The target is a BclA C-terminal domain-containing protein from Bacillales.

Target sequence: MSSRKRRIHPCSSNPCQQGKQGKQGPQGPPGNQGPPGNQGPPGNQGPPGNQGPPGNQGPPGNQGPPGNQGPPGGSLGFAFLYDTTNQDLDQNEAVTFDHNGNTPLPPFLSHAVNTSAMIINESGTYLITYEVFAKQGTSAFALFRNDGMTNTEIPGSAYGAESGNQTYSGQVITPLDQGDILTLVNIDGATNLNHRVPPSDNNGIPVDSASIVILKLA

Starting minibinder sequence: MTDEEFIENAKAELEEAGETKDINEISKTIAKVIKEMAKRNMSTEEIIEVVEKVAPDIEEIFS

Predicted starting complex, target first:
């Protein structure tokens, strides 16, 4: 344990925290198996008994701490967000997502449940796939990128349908910069996103009205 | 279907998508697999391990 700063700050182990080194590495492996248990006591009554047998094997050790933050790259990371609510969206309103499908989200993306903003924390090239279930006969959605100055439709991300009550999808590969805010936006007239929970075999689990998967390629 | 059978089917589906060399097919398959695994309560680490099956194909497309 290194003794660096000892005020209230618990800087006791790693001089290198995070920042420019890229993604956090994966969780470390489980700890080593614990030692064998203590020897049992000698027999009670009468003459001293034989040494008791070795104790049972101890339980597995605690899970090890997370590893140090790894270097950039190596494996793919993804964010999966979805919405199970009924959303009424006017033109230019953004879809909200009431679930983060993977927890924790990867370091490159921040999203608070029941919000629309997907905050990009790492510059890179992203593969983004979304699905919507729009009840209106016509609808269209697109992805928008807000760089702090302008909110711009991502080229190639707009998709739509001429008939309602079905799922359709859109996808795009695009560079995004750290600090960008990504949104999925209704670009057509008033639209309702709703896929009622079927009374049947989804065990009461709501069916998605919208979803998005964001994969960082590089 | 057991989680093992599902995972083996997902890997096969990803391999087939990767062989197309079509980033649109690969991306749709990746998104599908991620959604299904997450809803089965599989961990992020398990999902990444499966989806990485196509990482070489993605790297080839962007190389």
């Amino acid at each position: 344990m290194s003794s660096r700063k000892r005020r209230i700050h618990p800087c006791s182990s790693n001089p290198c925290q995070q920042g420019k080194q890229g993604k956090q590495g994966p969780q470390g492996p489980p700890g080593n198996q614990g030692p064998p248990g203590n020897q049992g006591p000698p027999g009670n009554q009468g003459p001293p008994g034989n040494q008791g047998p070795p104790g049972n094997q101890g339980p597995p050790g605690n899970q090890g701490p997370p590893g140090n933050q790894g270097p950039p790259g190596g494996s793919l990371g993804f964010a999966f967000l979805y919405d199970t609510t009924n959303q009424d969206l006017d033109q230019n309103e953004a879809v909200t997502f009431d679930h983060n499908g993977n927890t924790p989200l990867p370091p490159f993306l921040s999203h608070a449940v029941n919000t629309s903003a997907m905050i990009i924390n790492e510059s890179g090239t992203y593969l983004i796939t979304y699905e919507v279930f729009a009840k209106q006969g016509t609808s269209a959605f697109a992805l928008f990128r807000n760089d702090g100055m302008t909110n711009t439709e991502i080229p190639g991300s707009a998709y739509g349908a001429e008939s309602g009550n079905q799922t359709y999808s859109g996808q795009v590969i695009t560079p995004l910069d750290q600090g960008d805010i990504l949104t999925l936006v209704n670009i057509d007239g008033a639209t309702n996103l709703n896929h009622r929970v079927p009374p049947s075999d989804n065990n009461g689990i709501p069916v998605d009205s919208a979803s998005i998967v964001i994969l960082k390629l590089a | 279907m057991t989680d093992e059978e599902f995972i083996e089917n997902a890997k096969a589906e990803l391999e087939e998508a990767g062989e197309t060399k079509d980033i649109n097919e690969i991306s749709k398959t990746i998104a599908k697999v991620i959604k299904e695994m997450a809803k089965r309560n599989m961990s992020t680490e398990e999902i990444i391990e499966v989806v990485e099956k196509v990482a070489p194909d993605i790297e080839e497309i962007f190389s």

All structures here, and the effect of every edit, are computed predictions rather than measurements.

The first candidate combines the binder edits I30→V and I48→M, and computed binding stays about level. The edits shorten a branched side chain in helix 2 and put a flexible one in helix 3. Neither this candidate nor the starting design settles reliably on the target, so there are no contacts to compare, and the starting design remains the incumbent.

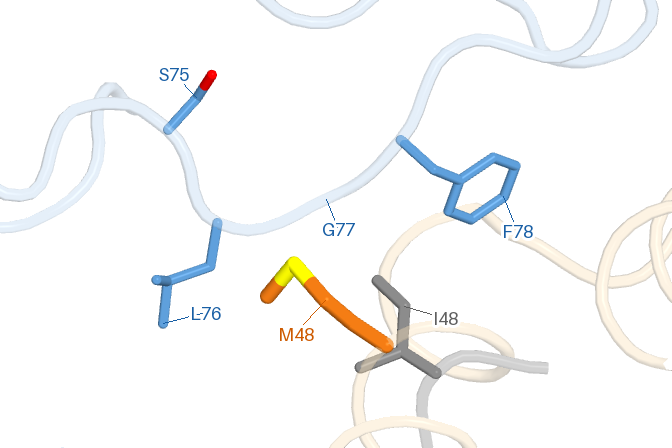
The binder edit I48→M beside target S75, L76, G77 and F78, with the old side chain in gray, the new one in orange and target residues in blue. Dashes in these pictures mark polar contacts in a single prediction; the description keeps to bonds found in a majority of the models.

I48→V with E52→N ranks about the same as the incumbent. Trimming a hydrophobic side chain and removing a negative charge, both in helix 3, leaves the binder's placement unresolved. Neither edit is kept.

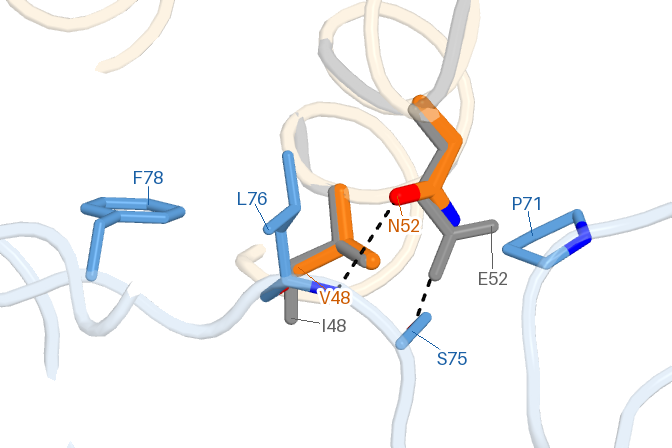
E52→N and I48→V near target P71, S75, L76 and F78, with the old binder laid onto the new pose.

The pair A38→Q and I47→M is predicted to be harmful. It puts a longer, polar side chain in helix 2 and an unbranched one in helix 3. With no dependable pose before or after, contacts cannot explain the decline, and the pair is dropped.

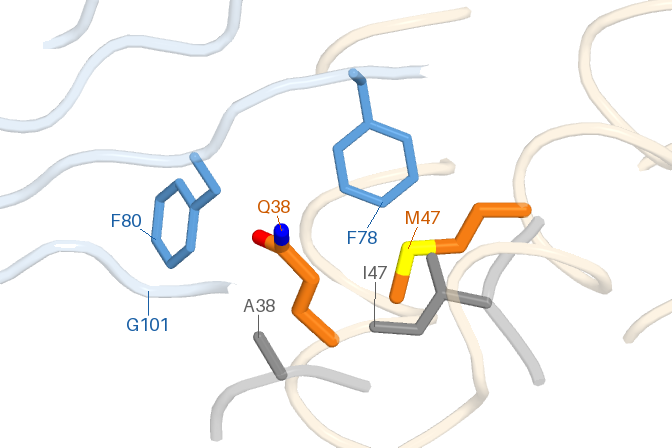
A38→Q and I47→M with target F78, F80 and G101.

On its own, I58→L is predicted to be harmless but brings no gain. The leucine, in helix 3, only grazes target L215 and L217. Moving the branch point of a side chain without changing its size apparently adds little here, and the incumbent stands.

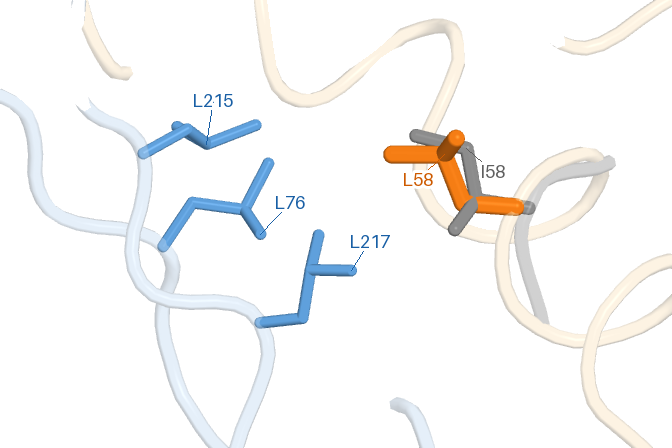
I58→L beside target L76, L215 and L217.

With A31→L, computed binding goes up. The binder now takes a defined position, in which L31 on helix 2 lies against target F80, T129, Y130, E131 and V213. These strand residues offer aromatic and aliphatic surface that a leucine can cover and an alanine probably cannot reach. Since the edit comes alone, the gain belongs to it, and this candidate becomes the incumbent.

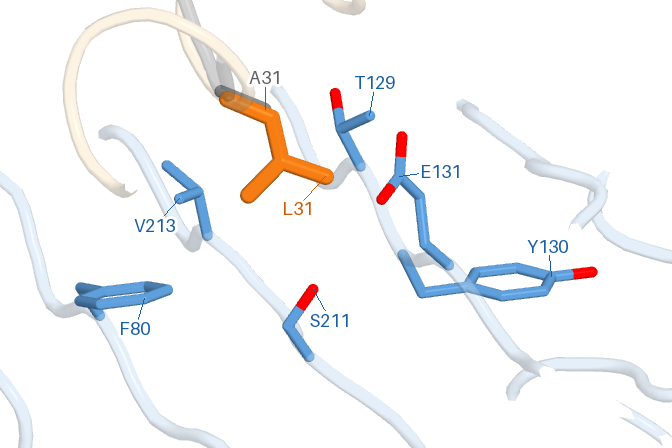
A31→L among target F80, T129, Y130, E131, S211 and V213, with the old binder laid onto the new pose.

A candidate carrying L31→M and K53→Y ranks far lower. The pose becomes uncertain again, and binder L31 is retained. Methionine is also hydrophobic, but it may fill the site around target F80 and V213 less snugly than branched leucine. Binder K53 has no steady contact in the incumbent, which points toward position 31, although an effect of the tyrosine cannot be excluded.

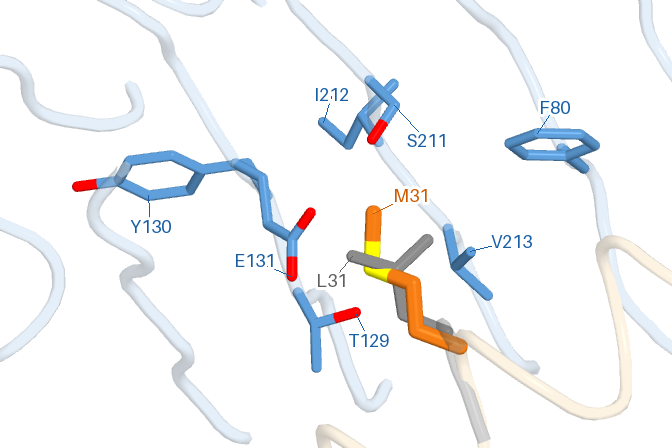
L31→M with target F80, T129, Y130, E131, S211 and V213.

The single edit I34→V is expected to reduce affinity. Binder I34, about a helical turn from L31, rests on target F78, F80 and V213, whereas the valine version has no trustworthy placement. Valine is just one carbon smaller, suggesting that this hydrophobic patch needs to be closely filled. The isoleucine stays.

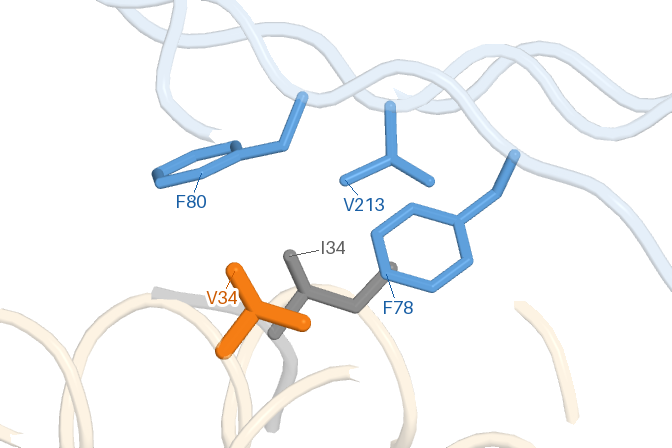
I34→V against target F78, F80 and V213.

When K21→L is paired with K35→W, computed binding drops sharply. Binder K21 sits in a loop without lasting target contact. Binder K35, in contrast, lies along target F80, forms salt bridges with E131 and D208, and hydrogen-bonds to S211. A bulky, neutral tryptophan cannot replace that charge pairing, which is the likelier reason the candidate loses its defined pose. Both edits are discarded.

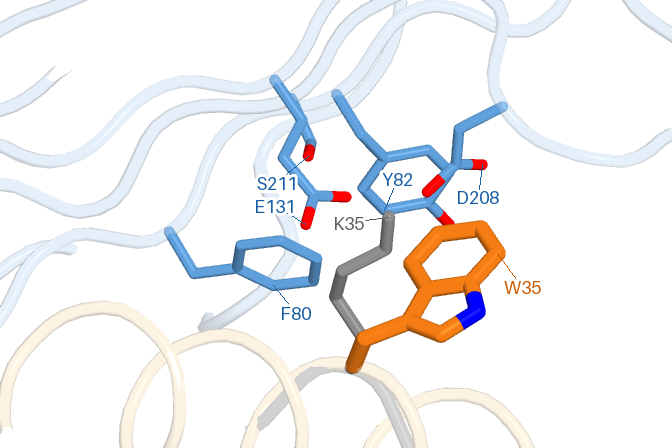
K35→W near target F80, Y82, E131, D208 and S211, with the variant laid onto the earlier design's pose.

I47→T together with S63→Q ranks below the incumbent. Binder I47 in helix 3 touches target F78, while the terminal S63 makes no consistent contact, and after the edits the docking is uncertain. A smaller, polar threonine is plausibly a poorer partner for an aromatic ring, though it is not tested alone. The incumbent is unchanged.

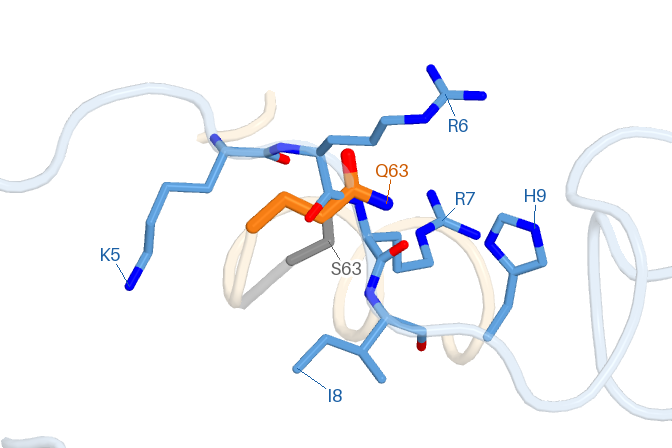
S63→Q near target K5, R6, R7, I8 and H9, with the variant laid onto the earlier design's pose.

Introducing I23→L and E59→Y is expected to enhance affinity greatly. In helix 2, binder L23 preserves the isoleucine's contacts with target L127 and I173 and also reaches Q171. In helix 3, binder E59 has no steady partner, but Y59 packs against target P71 and L217 and hydrogen-bonds to the L217 backbone. Tyrosine seems well suited to this spot, offering a ring for nonpolar neighbours and a hydroxyl for polar ones. The pose also shifts, and the gain cannot be divided between the edits. Both pass into the new incumbent.

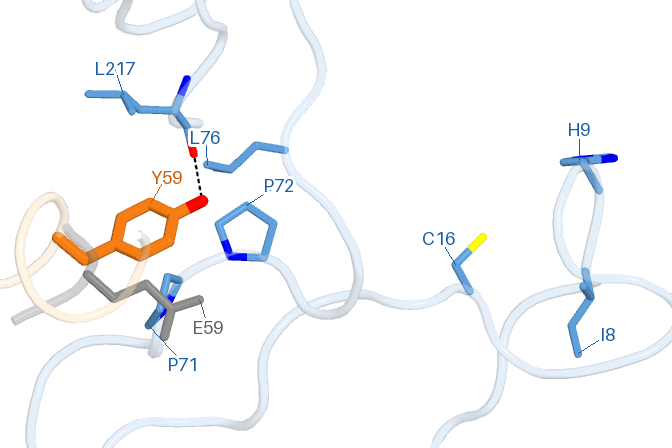
E59→Y with target I8, H9, C16, P71, P72, L76 and L217.

Computed binding goes down with K39→H and I48→E. Binder K39 contacts target Y82 and forms a salt bridge with D208, whereas H39 touches I205 instead. Binder E48 still meets target F78, but now places a charge beside the ring. Elsewhere, binder V51 gains target L215 and binder Y59 gains T125 and A218, while binder L23, L31 and T44 lose target L127, Y130 and F78, respectively. Either the missing salt bridge or the misplaced charge could be responsible, and neither edit is adopted.

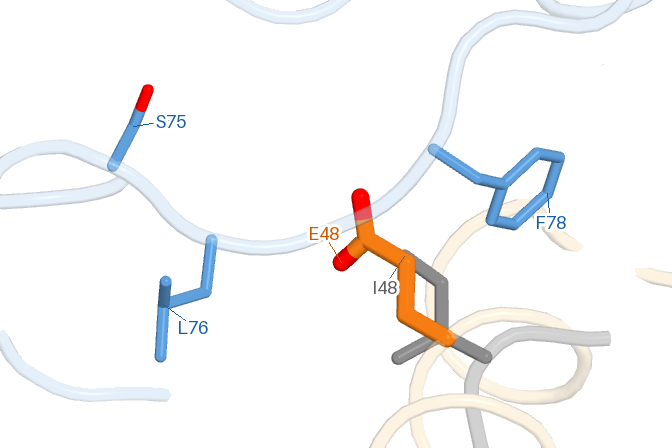
I48→E beside target S75, L76 and F78.

The next candidate joins I34→V to E52→A and ranks much lower. This time binder V34 keeps its contacts with target F78, F80 and V213. Binder E52, however, packs against target S75 and hydrogen-bonds to the L76 backbone, while alanine scarcely reaches L76. Binder N24 and K28 also part from target Q171 and S169, respectively. Looser packing by valine and a lost hydrogen bond may both contribute, so the incumbent holds.

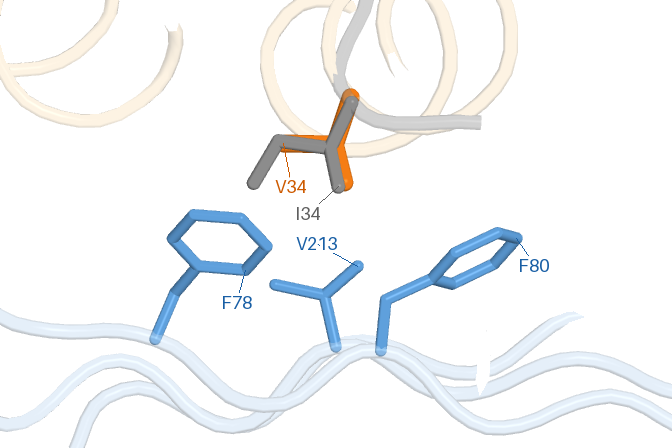
I34→V with target F78, F80 and V213.

N24→Q with T44→Y is predicted to be helpful. Binder Q24 stays against target Q171 but lacks the hydrogen bond that asparagine makes. In helix 3, Y44 maintains the threonine's packing on target F78 and adds a hydrogen bond to its backbone. Binder I48 gains contact with target G77, while binder K28 loses target S169. The tyrosine's longer reach is a plausible source of the improvement, but no candidate separates the edits. Both are carried forward in the new incumbent.

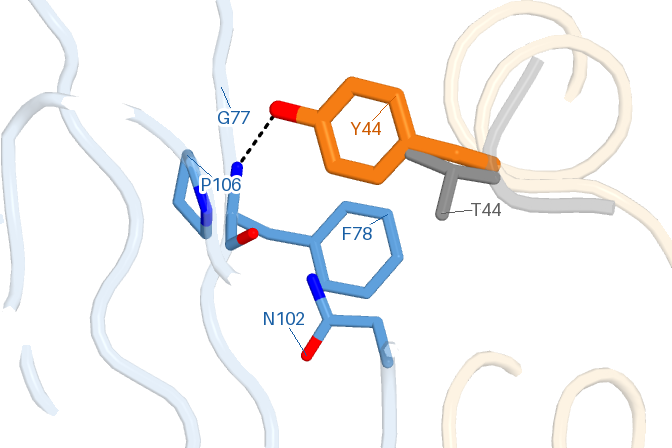
T44→Y near target G77, F78, N102 and P106.

Combining K39→N and I58→F is predicted to be very harmful. Binder N39 gives up the salt bridge to target D208 and merely brushes N102. Binder F58 extends the isoleucine's contact with target L217 to L127 and L215, while binder L23 loses L127, perhaps crowded out by the ring. Wider contact at one position evidently need not improve the whole. As with histidine at 39, the loss of charge pairing may matter, and the candidate is set aside.

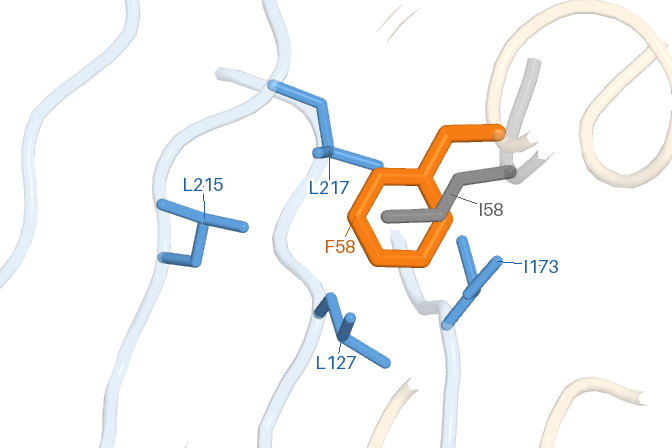
I58→F among target L127, I173, L215 and L217.

Applied to the present incumbent, I30→V and I48→M send computed binding steeply down. Binder I30 only skims target L127 and L215, but binder I48 lies across target L76, G77 and F78, and the candidate has no reliable pose. Methionine may fit that stretch poorly, or valine may weaken packing within the binder. The same pair makes no difference in the starting design, probably because there is no settled interface to disturb. It is not kept.

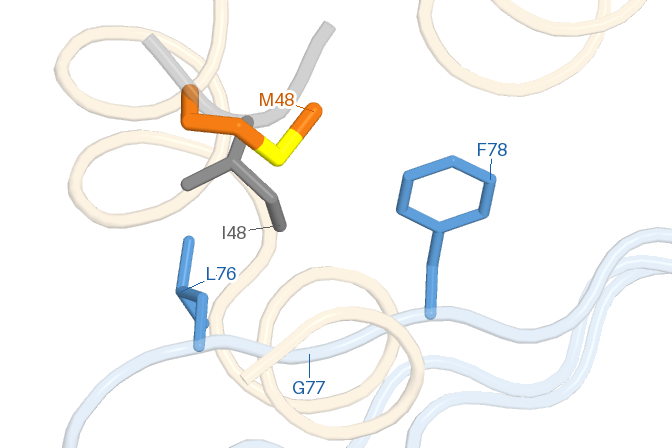
I48→M near target L76, G77 and F78, with the variant laid onto the earlier design's pose.

The best design overall carries I23→L, N24→Q, A31→L, T44→Y and E59→Y. It ranks far above the start, and its interface is predicted with confidence.

Final sequence: MTDEEFIENAKAELEEAGETKDLQEISKTILKVIKEMAKRNMSYEEIIEVVEKVAPDIYEIFS

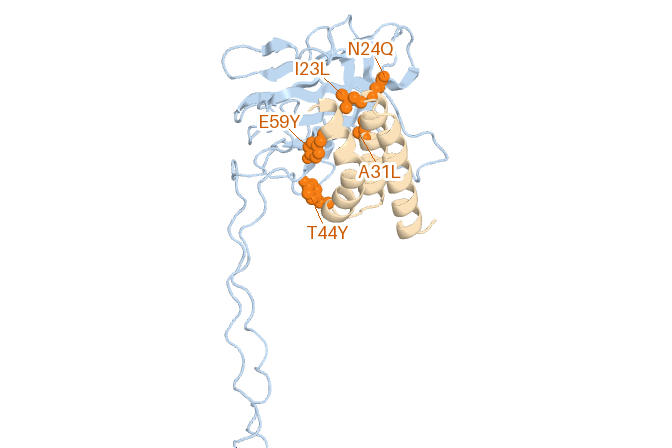
The whole final complex, with the target in pale blue, the binder in pale orange and the side chains that differ from the start as orange spheres.

The predictions favor a binder that lays helices 2 and 3 across the target's strands, with branched hydrophobic side chains at the centre. The firmest evidence, from single edits, supports binder L31 and I34 over the patch around target F80 and V213. Binder A38 adjoins target F80, and binder I47 and I48 cover target F78. Toward the other end, binder L23, I58 and F62 share the surface formed by target L127, I173 and L217, with binder Q24 and S27 against target Q171.

Around this core, the favored designs have tyrosines at binder 44 and 59, which combine packing with hydrogen bonds to the backbone of target F78 and L217. They retain lysines at binder 35 and 39 for target E131 and D208, and glutamate at binder 52 beside target L76. The predictions argue against shrinking binder 31 or 34. More tentatively, since the evidence comes from paired edits, they disfavor removing either lysine, methionine at 31 or 48, polar or charged side chains at 47 or 48, alanine at 52 and an aromatic ring at 58.